# A nanobody against the protein component of ribonuclease P

The target is the protein component of ribonuclease P from Katanobacteria, or possibly one domain of it. Ribonuclease P is the enzyme that trims the 5′ end of precursor transfer RNA.

Target sequence: MLKKQNRLSTKYEFARTKRFGTKYNAAFFYLYCLAPPKYTGPTRLGFVSTANFDKSAVKRNRAKRVLREVFRINFGRIKSGYWAAVYPKPAIKDVKYEDVNTDFNKVLSRLPFAK

Starting nanobody (VHH): QVQLQESGGGLVQTGGSLRLSCKASGRGYRILQMAWSRQAPGKQREFVASILWDDGSTYYSGSVKGRFTVSRDNAKETVYLQMNDLKPEDSAVYYCAADADSEDDPNGPLEQYWGRGTQVTVSS

Predicted structure:
Amino acid sequence: MLKKQNRLSTKYEFARTKRFGTKYNAAFFYLYCLAPPKYTGPTRLGFVSTANFDKSAVKRNRAKRVLREVFRINFGRIKSGYWAAVYPKPAIKDVKYEDVNTDFNKVLSRLPFAK
Amino acid sequence: QVQLQESGGGLVQTGGSLRLSCKASGRGYRILQMAWSRQAPGKQREFVASILWDDGSTYYSGSVKGRFTVSRDNAKETVYLQMNDLKPEDSAVYYCAADADSEDDPNGPLEQYWGRGTQVTVSS
Repeated sequence: MLKKQNRLSTKYEFARTKRFGTKYNAAFFYLYCLAPPKYTGPTRLGFVSTANFDKSAVKRNRAKRVLREVFRINFGRIKSGYWAAVYPKPAIKDVKYEDVNTDFNKVLSRLPFAK
Repeated sequence: QVQLQESGGGLVQTGGSLRLSCKASGRGYRILQMAWSRQAPGKQREFVASILWDDGSTYYSGSVKGRFTVSRDNAKETVYLQMNDLKPEDSAVYYCAADADSEDDPNGPLEQYWGRGTQVTVSS
């Protein structure tokens, strides 16, 4: 699991990230990423899945779990100073963790928080 | 609302090739990715390939990597799947999918749209 300091957790953090962040698209997920003004703290990640993604809580929770693990394992490749909210795409239900990790590896260089 | 129409399916012998097309139509949307999935009778739908609309980055499932190539024509809003060295295990209904958001709300959620599918049958 990501450490508490690296979790996007408040309504304020999510709202500002979505409103003022830039949206980035991958094959199995998309995310909003914000470099908040004057923020010098650690990067915070939040994982969001709603009924719009799937009505089943089991499927929503699996999707979030896969994304958390991908981002956790790759966290050393991510700069500090960002807030990001990560959303699964429906296609994530049809693939394995390894496919999502490969997706992350392919898109990382386009993300603003890449080291 | 995006509507998707696949074409190019059919019967082909093992080792043969086939090219699928999928055209997106509608208005008020922005395509972010198009993808191919397939489903054989009695099996779960599986991801095949996708292409990101902005930079053309591609992803392939392990079962088709090296044999299939996904490509796009942004002006025609069309995705293609070139399938080479086909095997009986590739027989399935192939579905086109598109991830899109609204032109009026580009920071809104993505929605996924699906075509009706096209049958590919690979004979021994």

The site spans strand residues K23, N25, Y30 and Y32, the loop from A26 to F28, K89 and P90, and a helical face bearing D99, T102, K106 and R110. Numbering runs sequentially along each chain and follows no antibody scheme.

All structures and effects on binding described here come from computation, not experiment. Each mutant is built from and compared with the current lead, the best design so far, and substitutions always refer to the nanobody.

## The A26 loop and the charges on either side

The mutant L52Q/G108F is predicted to be deleterious. In the starting design, L52 of CDR2 rests against target A26, and the backbone of G108 in CDR3 hydrogen-bonds to target K23 and Y32. The mutant cannot be placed reliably on the target, and the effects of its substitutions cannot be separated.

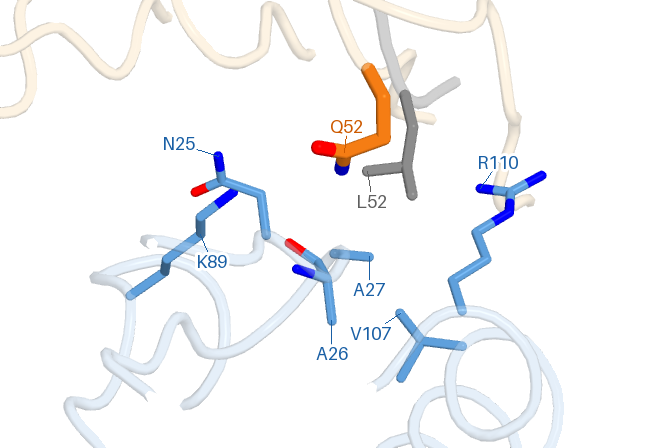
L52Q near target A26, with the old side chain gray, the new one orange and target residues blue. Throughout, dashed lines are the polar contacts of just the one model drawn; only those that persist from model to model count as bonds in the text.

With D54Q, predicted binding is essentially unchanged. D54 of CDR2 only grazes target R110, and glutamine makes no lasting contact, so this negative charge seems to contribute little. The starting design remains the current lead.

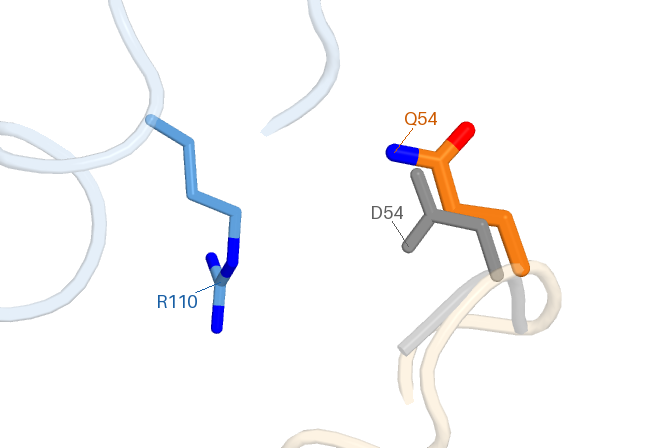
D54Q beside target R110.

R30K/D54M is expected to hurt. R30 of CDR1 lies near the similarly charged target K23, whereas lysine has no stable contact. Methionine at 54 brushes target R110 much as aspartate does, and nanobody D101 gains packing against K23. These changes do not explain the decline.

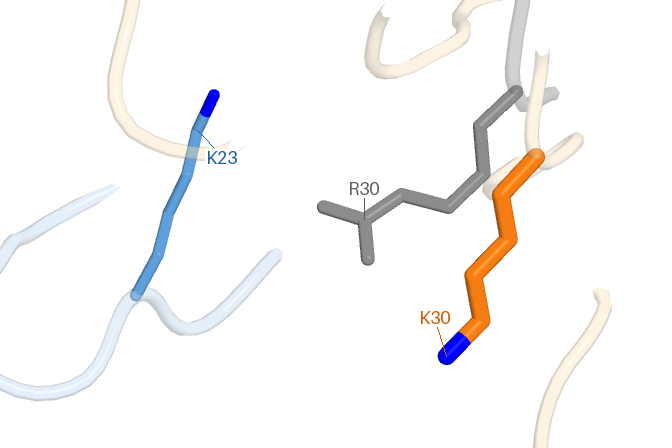
R30K near target K23.

## Contacts with the helix and the strands

Y59R sharply reduces predicted binding. Y59 of CDR2 lies against target F28, D99, T102 and K106 and hydrogen-bonds to that aspartate. The mutant has no dependable binding pose. Arginine could in principle pair with target D99, but it probably fails to replace the ring's packing and may be repelled by K106.

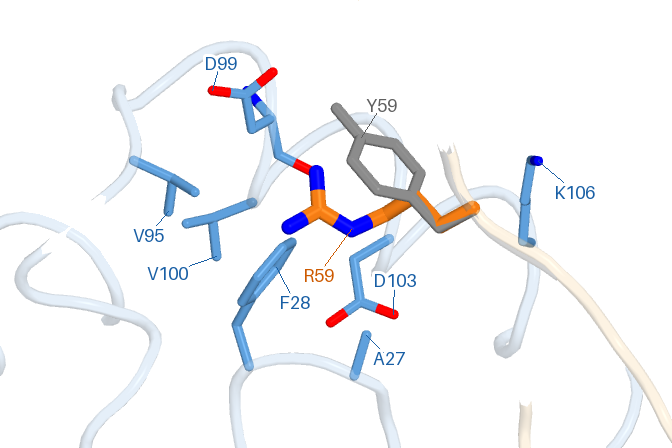
Y59R laid onto the earlier design's pose, near target F28, D99 and K106.

The modelled interface deteriorates greatly with N107D. N107 of CDR3 hydrogen-bonds to the backbone of target K18, and meets target Y32 through packing and a backbone hydrogen bond. No trustworthy pose emerges for the mutant. Aspartate has nearly the same shape but lacks a side-chain hydrogen-bond donor, which likely matters opposite backbone carbonyls, even on a basic surface.

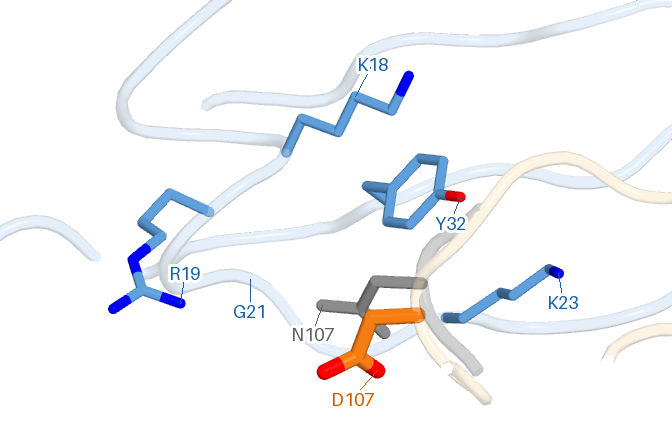
N107D near target K18, R19, G21 and Y32.

## CDR2 between the loop and the helix

L52D/G108Q is predicted to be strongly deleterious, and its position on the target is uncertain. It puts a charge where leucine meets target A26, and a long side chain where the glycine backbone approaches target K23 and Y32. Either could be responsible.

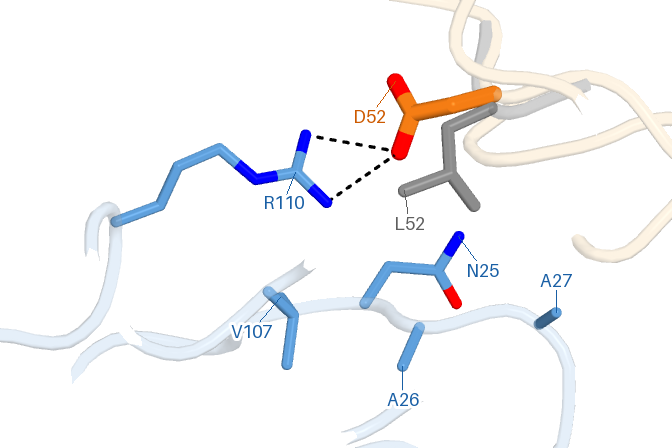
L52D near target N25, A26 and A27.

Predicted binding also falls steeply with S50R/L52R. S50 of CDR2 just reaches target A27, next to the contact between L52 and A26. The mutant yields no reliable pose. Long cationic side chains may be hard to fit against this alanine loop, especially with target R110 nearby.

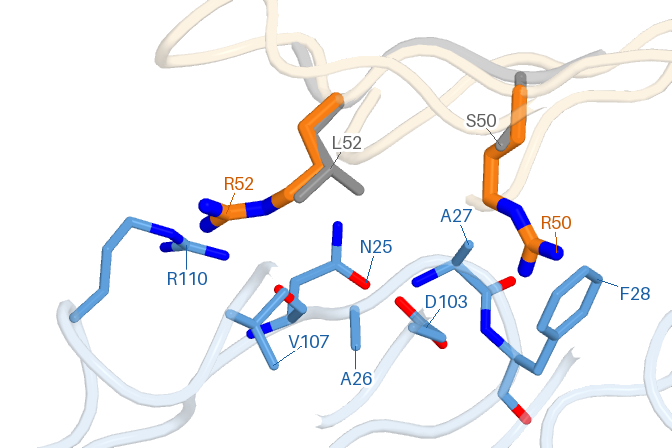
S50R/L52R laid onto the earlier design's pose, near target A26, A27 and R110.

L52F on its own is expected to hurt. Phenylalanine keeps the nonpolar character of the leucine that touches target A26, yet the mutant cannot be positioned with confidence. Shape therefore seems to matter as well as hydrophobicity.

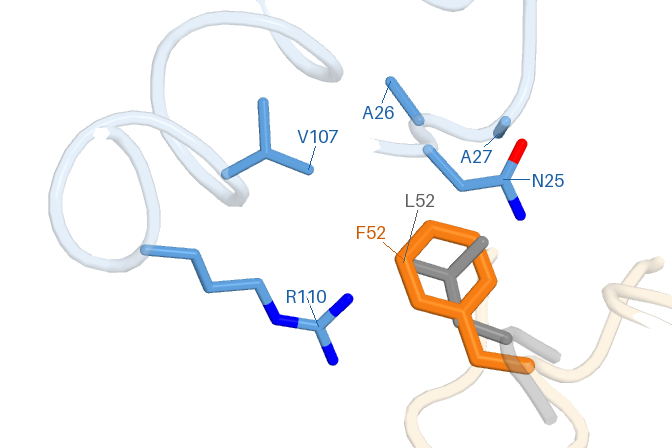
L52F near target A26, V107 and R110.

T58S is predicted to be neutral and is not kept. This CDR2 residue hydrogen-bonds to target K106 through its backbone, and serine preserves the bond. The methyl group of threonine appears dispensable.

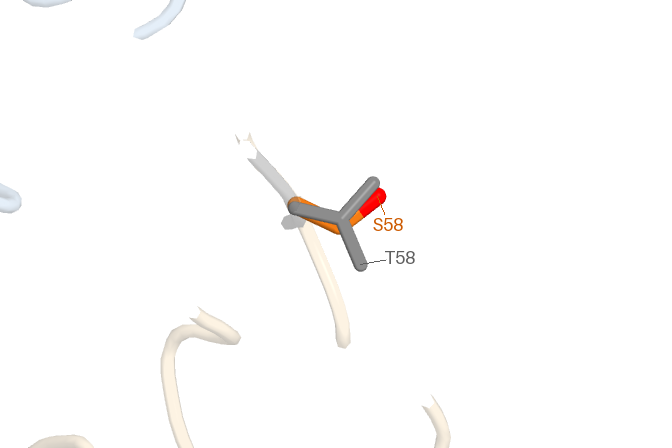
T58S, with no target residue close enough to be drawn.

With L52I/G108N, the modelled interface deteriorates markedly. No credible pose shows what becomes of the contacts with target A26, K23 and Y32. Isoleucine matches leucine in size but branches closer to the backbone, while asparagine adds bulk in place of glycine. The result does not distinguish these possible costs.

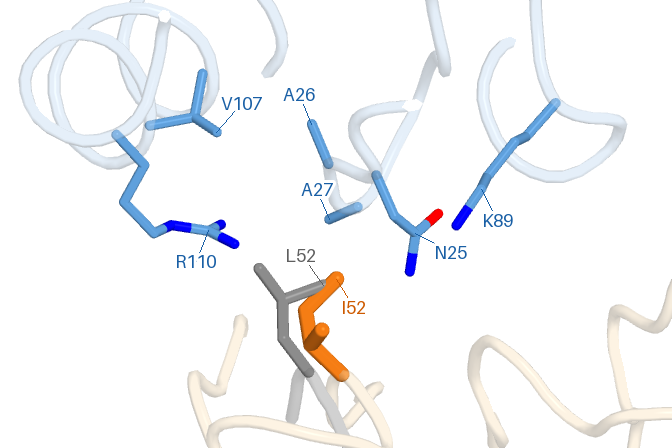
L52I near target N25, A26 and A27.

D55T greatly improves predicted binding and becomes the current lead. D55 of CDR2 forms a salt bridge with target R110, whereas threonine packs against the same arginine. Exposed salt bridges often yield little because both charges must shed water, so a small neutral side chain may make the contact at lower cost.

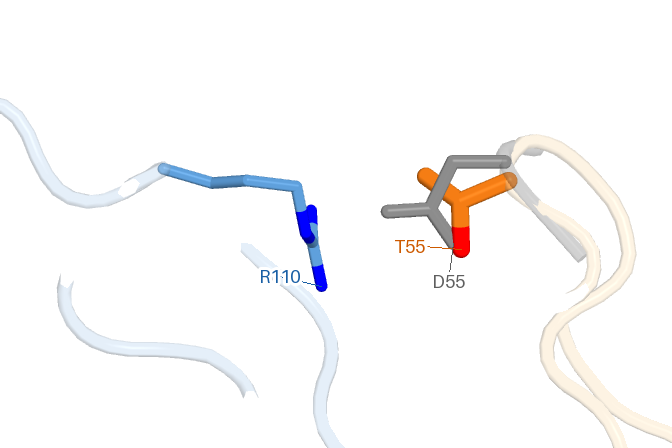
D55T beside target R110.

## Around the strand and loop from K23 to A27

L110E, made on the D55T background, is predicted to be deleterious. L110 of CDR3 packs against target Y30 and K89. Glutamate keeps Y30 but exchanges K89 for packing and a salt bridge with target K23. Meanwhile, the backbone hydrogen bonds from nanobody L32 to target N25 and from nanobody P106 to K23 disappear, as does the packing of N107 on target Y32. The new ion pair seems to come at the expense of the surrounding fit.

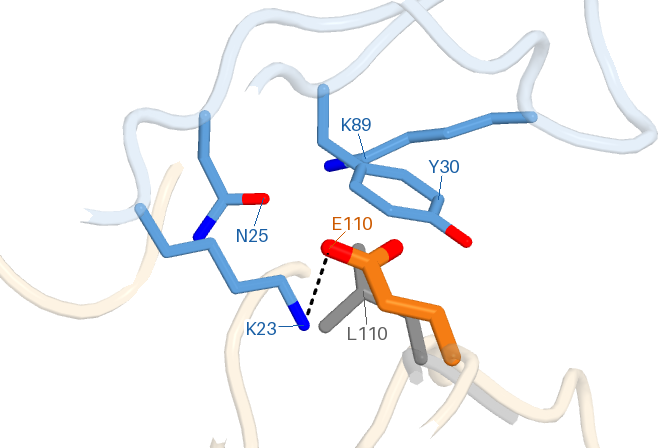
L110E among target K23, N25, Y30 and K89.

L52W is expected to hurt badly. In the current lead, leucine lies against both N25 and A26 of the target. Tryptophan leaves the pose unresolved, plausibly because its ring system is too large for the space.

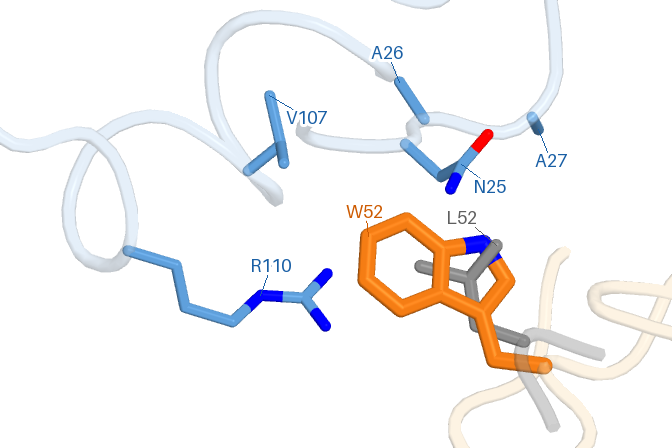
L52W near target N25, A26 and R110.

When L52F is repeated, now with T55 present, predicted binding is greatly reduced. This time a pose is available, and the ring extends beyond target N25 and A26 to A27, V107 and R110. However, nanobody T55 loses its packing on R110, and nanobody L32 trades its backbone hydrogen bond to N25 for packing. The larger side chain appears to gain contacts by displacing more useful ones.

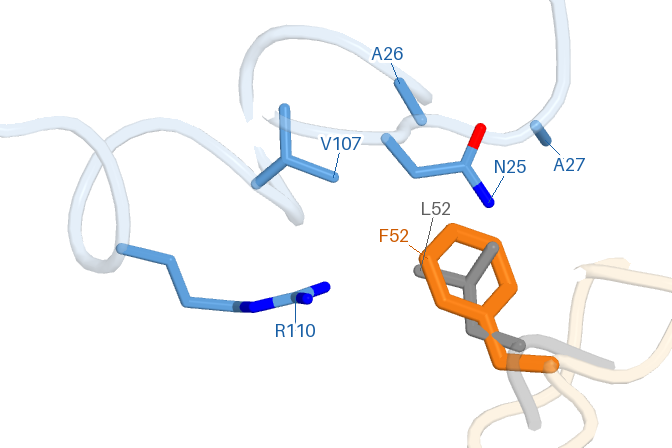
L52F among target N25, A26, A27, V107 and R110.

The substitution Q33L is predicted to be highly deleterious. Q33 of CDR1 both packs against target A27 and hydrogen-bonds to its backbone. Leucine retains only the packing, which points to the hydrogen bond as the valuable part. A backbone group covered without a polar partner is generally costly.

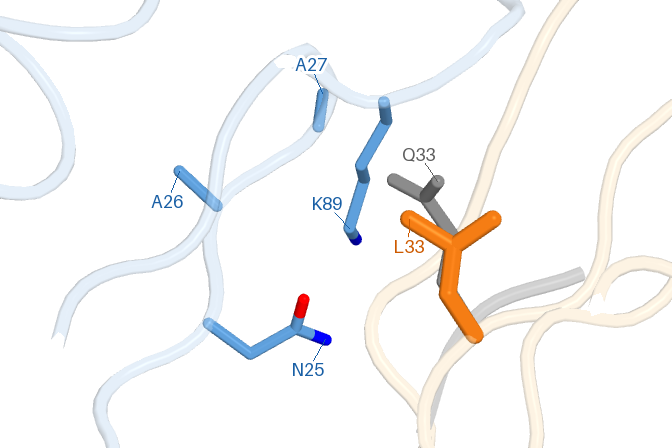
Q33L beside target A27.

## Along CDR3

The modelled interface improves with A100V, which joins D55T in the current lead. Neither alanine nor valine makes a persistent target contact. Nanobody R30 is no longer close to target K23, which could ease repulsion, and valine might also stiffen CDR3. No direct contact accounts for the gain.

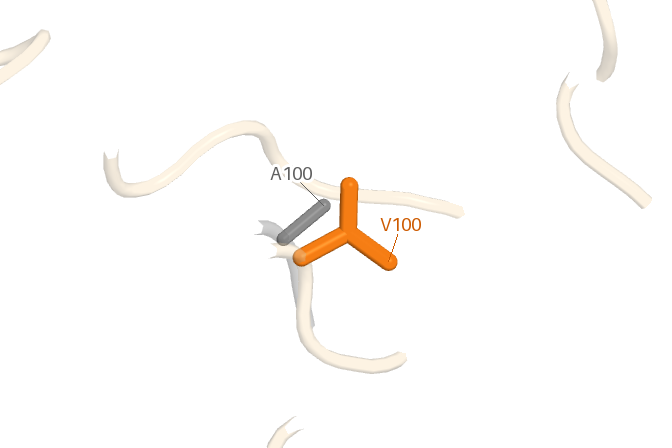
A100V, with no target residue close enough to be drawn.

G108S/Q112Y is predicted to be beneficial, and both substitutions are carried forward. Serine preserves the backbone hydrogen bonds to target K23 and Y32. Q112 packs on target P90, while tyrosine covers K89 as well, as suits a flat ring beside proline and the aliphatic part of lysine. Nanobody D99 recovers the packing and salt bridge with K89 seen in the starting design, although R30 returns close to K23. The broader packing is a plausible cause, but neither substitution is tested alone.

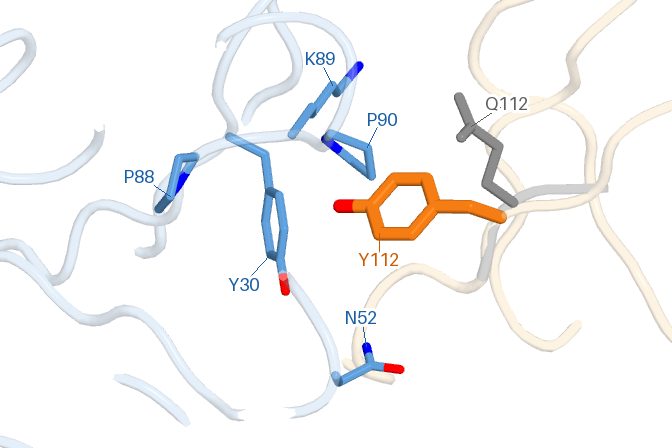
Q112Y near target K89 and P90.

With D101H/N107R, predicted binding is reduced. D101 forms a salt bridge with target K23, which histidine scarcely reaches. Arginine at 107 keeps the hydrogen bonds that asparagine now makes to the backbone of target K18, R19 and G21, along with its own backbone bond to Y32. Its packing shifts from Y32 to target R19 and F20, and nanobody R30 moves away from K23. The lost salt bridge or the lost Y32 packing could explain the decline.

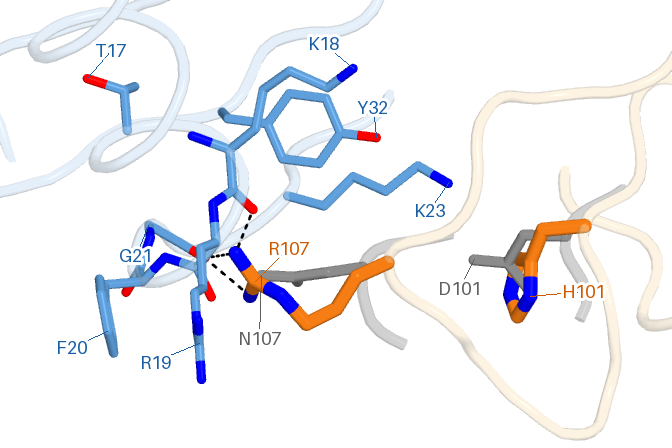
D101H/N107R near target R19, F20, K23 and Y32.

## The assembled interface

The best design overall is D55T/A100V/G108S/Q112Y. Its predicted binding is far better than that of the starting nanobody, and its interface is modelled with confidence.

Final sequence: QVQLQESGGGLVQTGGSLRLSCKASGRGYRILQMAWSRQAPGKQREFVASILWDTGSTYYSGSVKGRFTVSRDNAKETVYLQMNDLKPEDSAVYYCAADVDSEDDPNSPLEYYWGRGTQVTVSS

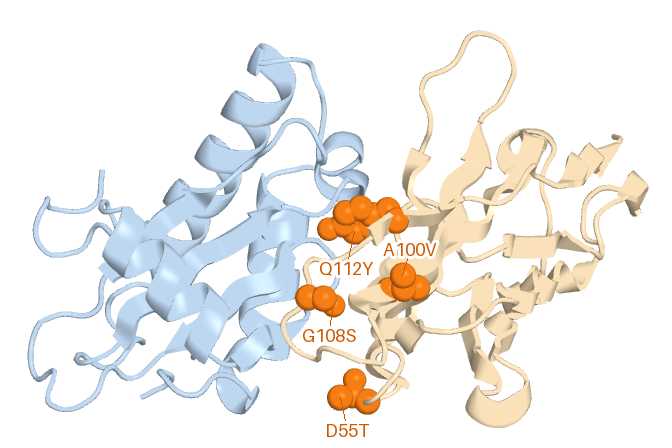
The final complex, with the target pale blue, the nanobody pale orange and side chains that differ from the start shown as orange spheres.

On the loop and helix side of the site, the predictions favor tyrosine at nanobody position 59 against target F28 and the helix, and glutamine at 33 for the backbone of target A27. Leucine is preferred at 52 beside target A26, and threonine at 55 against target R110. The tested changes at 54 and 58 matter little on their own. Framework F47 packs on target F28 and V95, and R45 pairs with target D94 close to K93, though neither framework position is varied.

In CDR3, the predictions favor asparagine at 107 facing the target backbone and leucine at 110 over target Y30 and K89. Aspartates at 99 and 101 pair with target K89 and K23, respectively. Valine at 100 is preferred despite lacking a stable contact, as is the combination of a small serine at 108 with tyrosine at 112 over target K89 and P90.

The models argue against aromatic bulk at 52, arginine at 59, and removing the polar groups that meet the target's backbone. They also discourage adding acids merely because the site is basic: aspartate at 107 and glutamate at 110 both reduce predicted binding, while replacing aspartate at 55 with threonine gives a large predicted gain.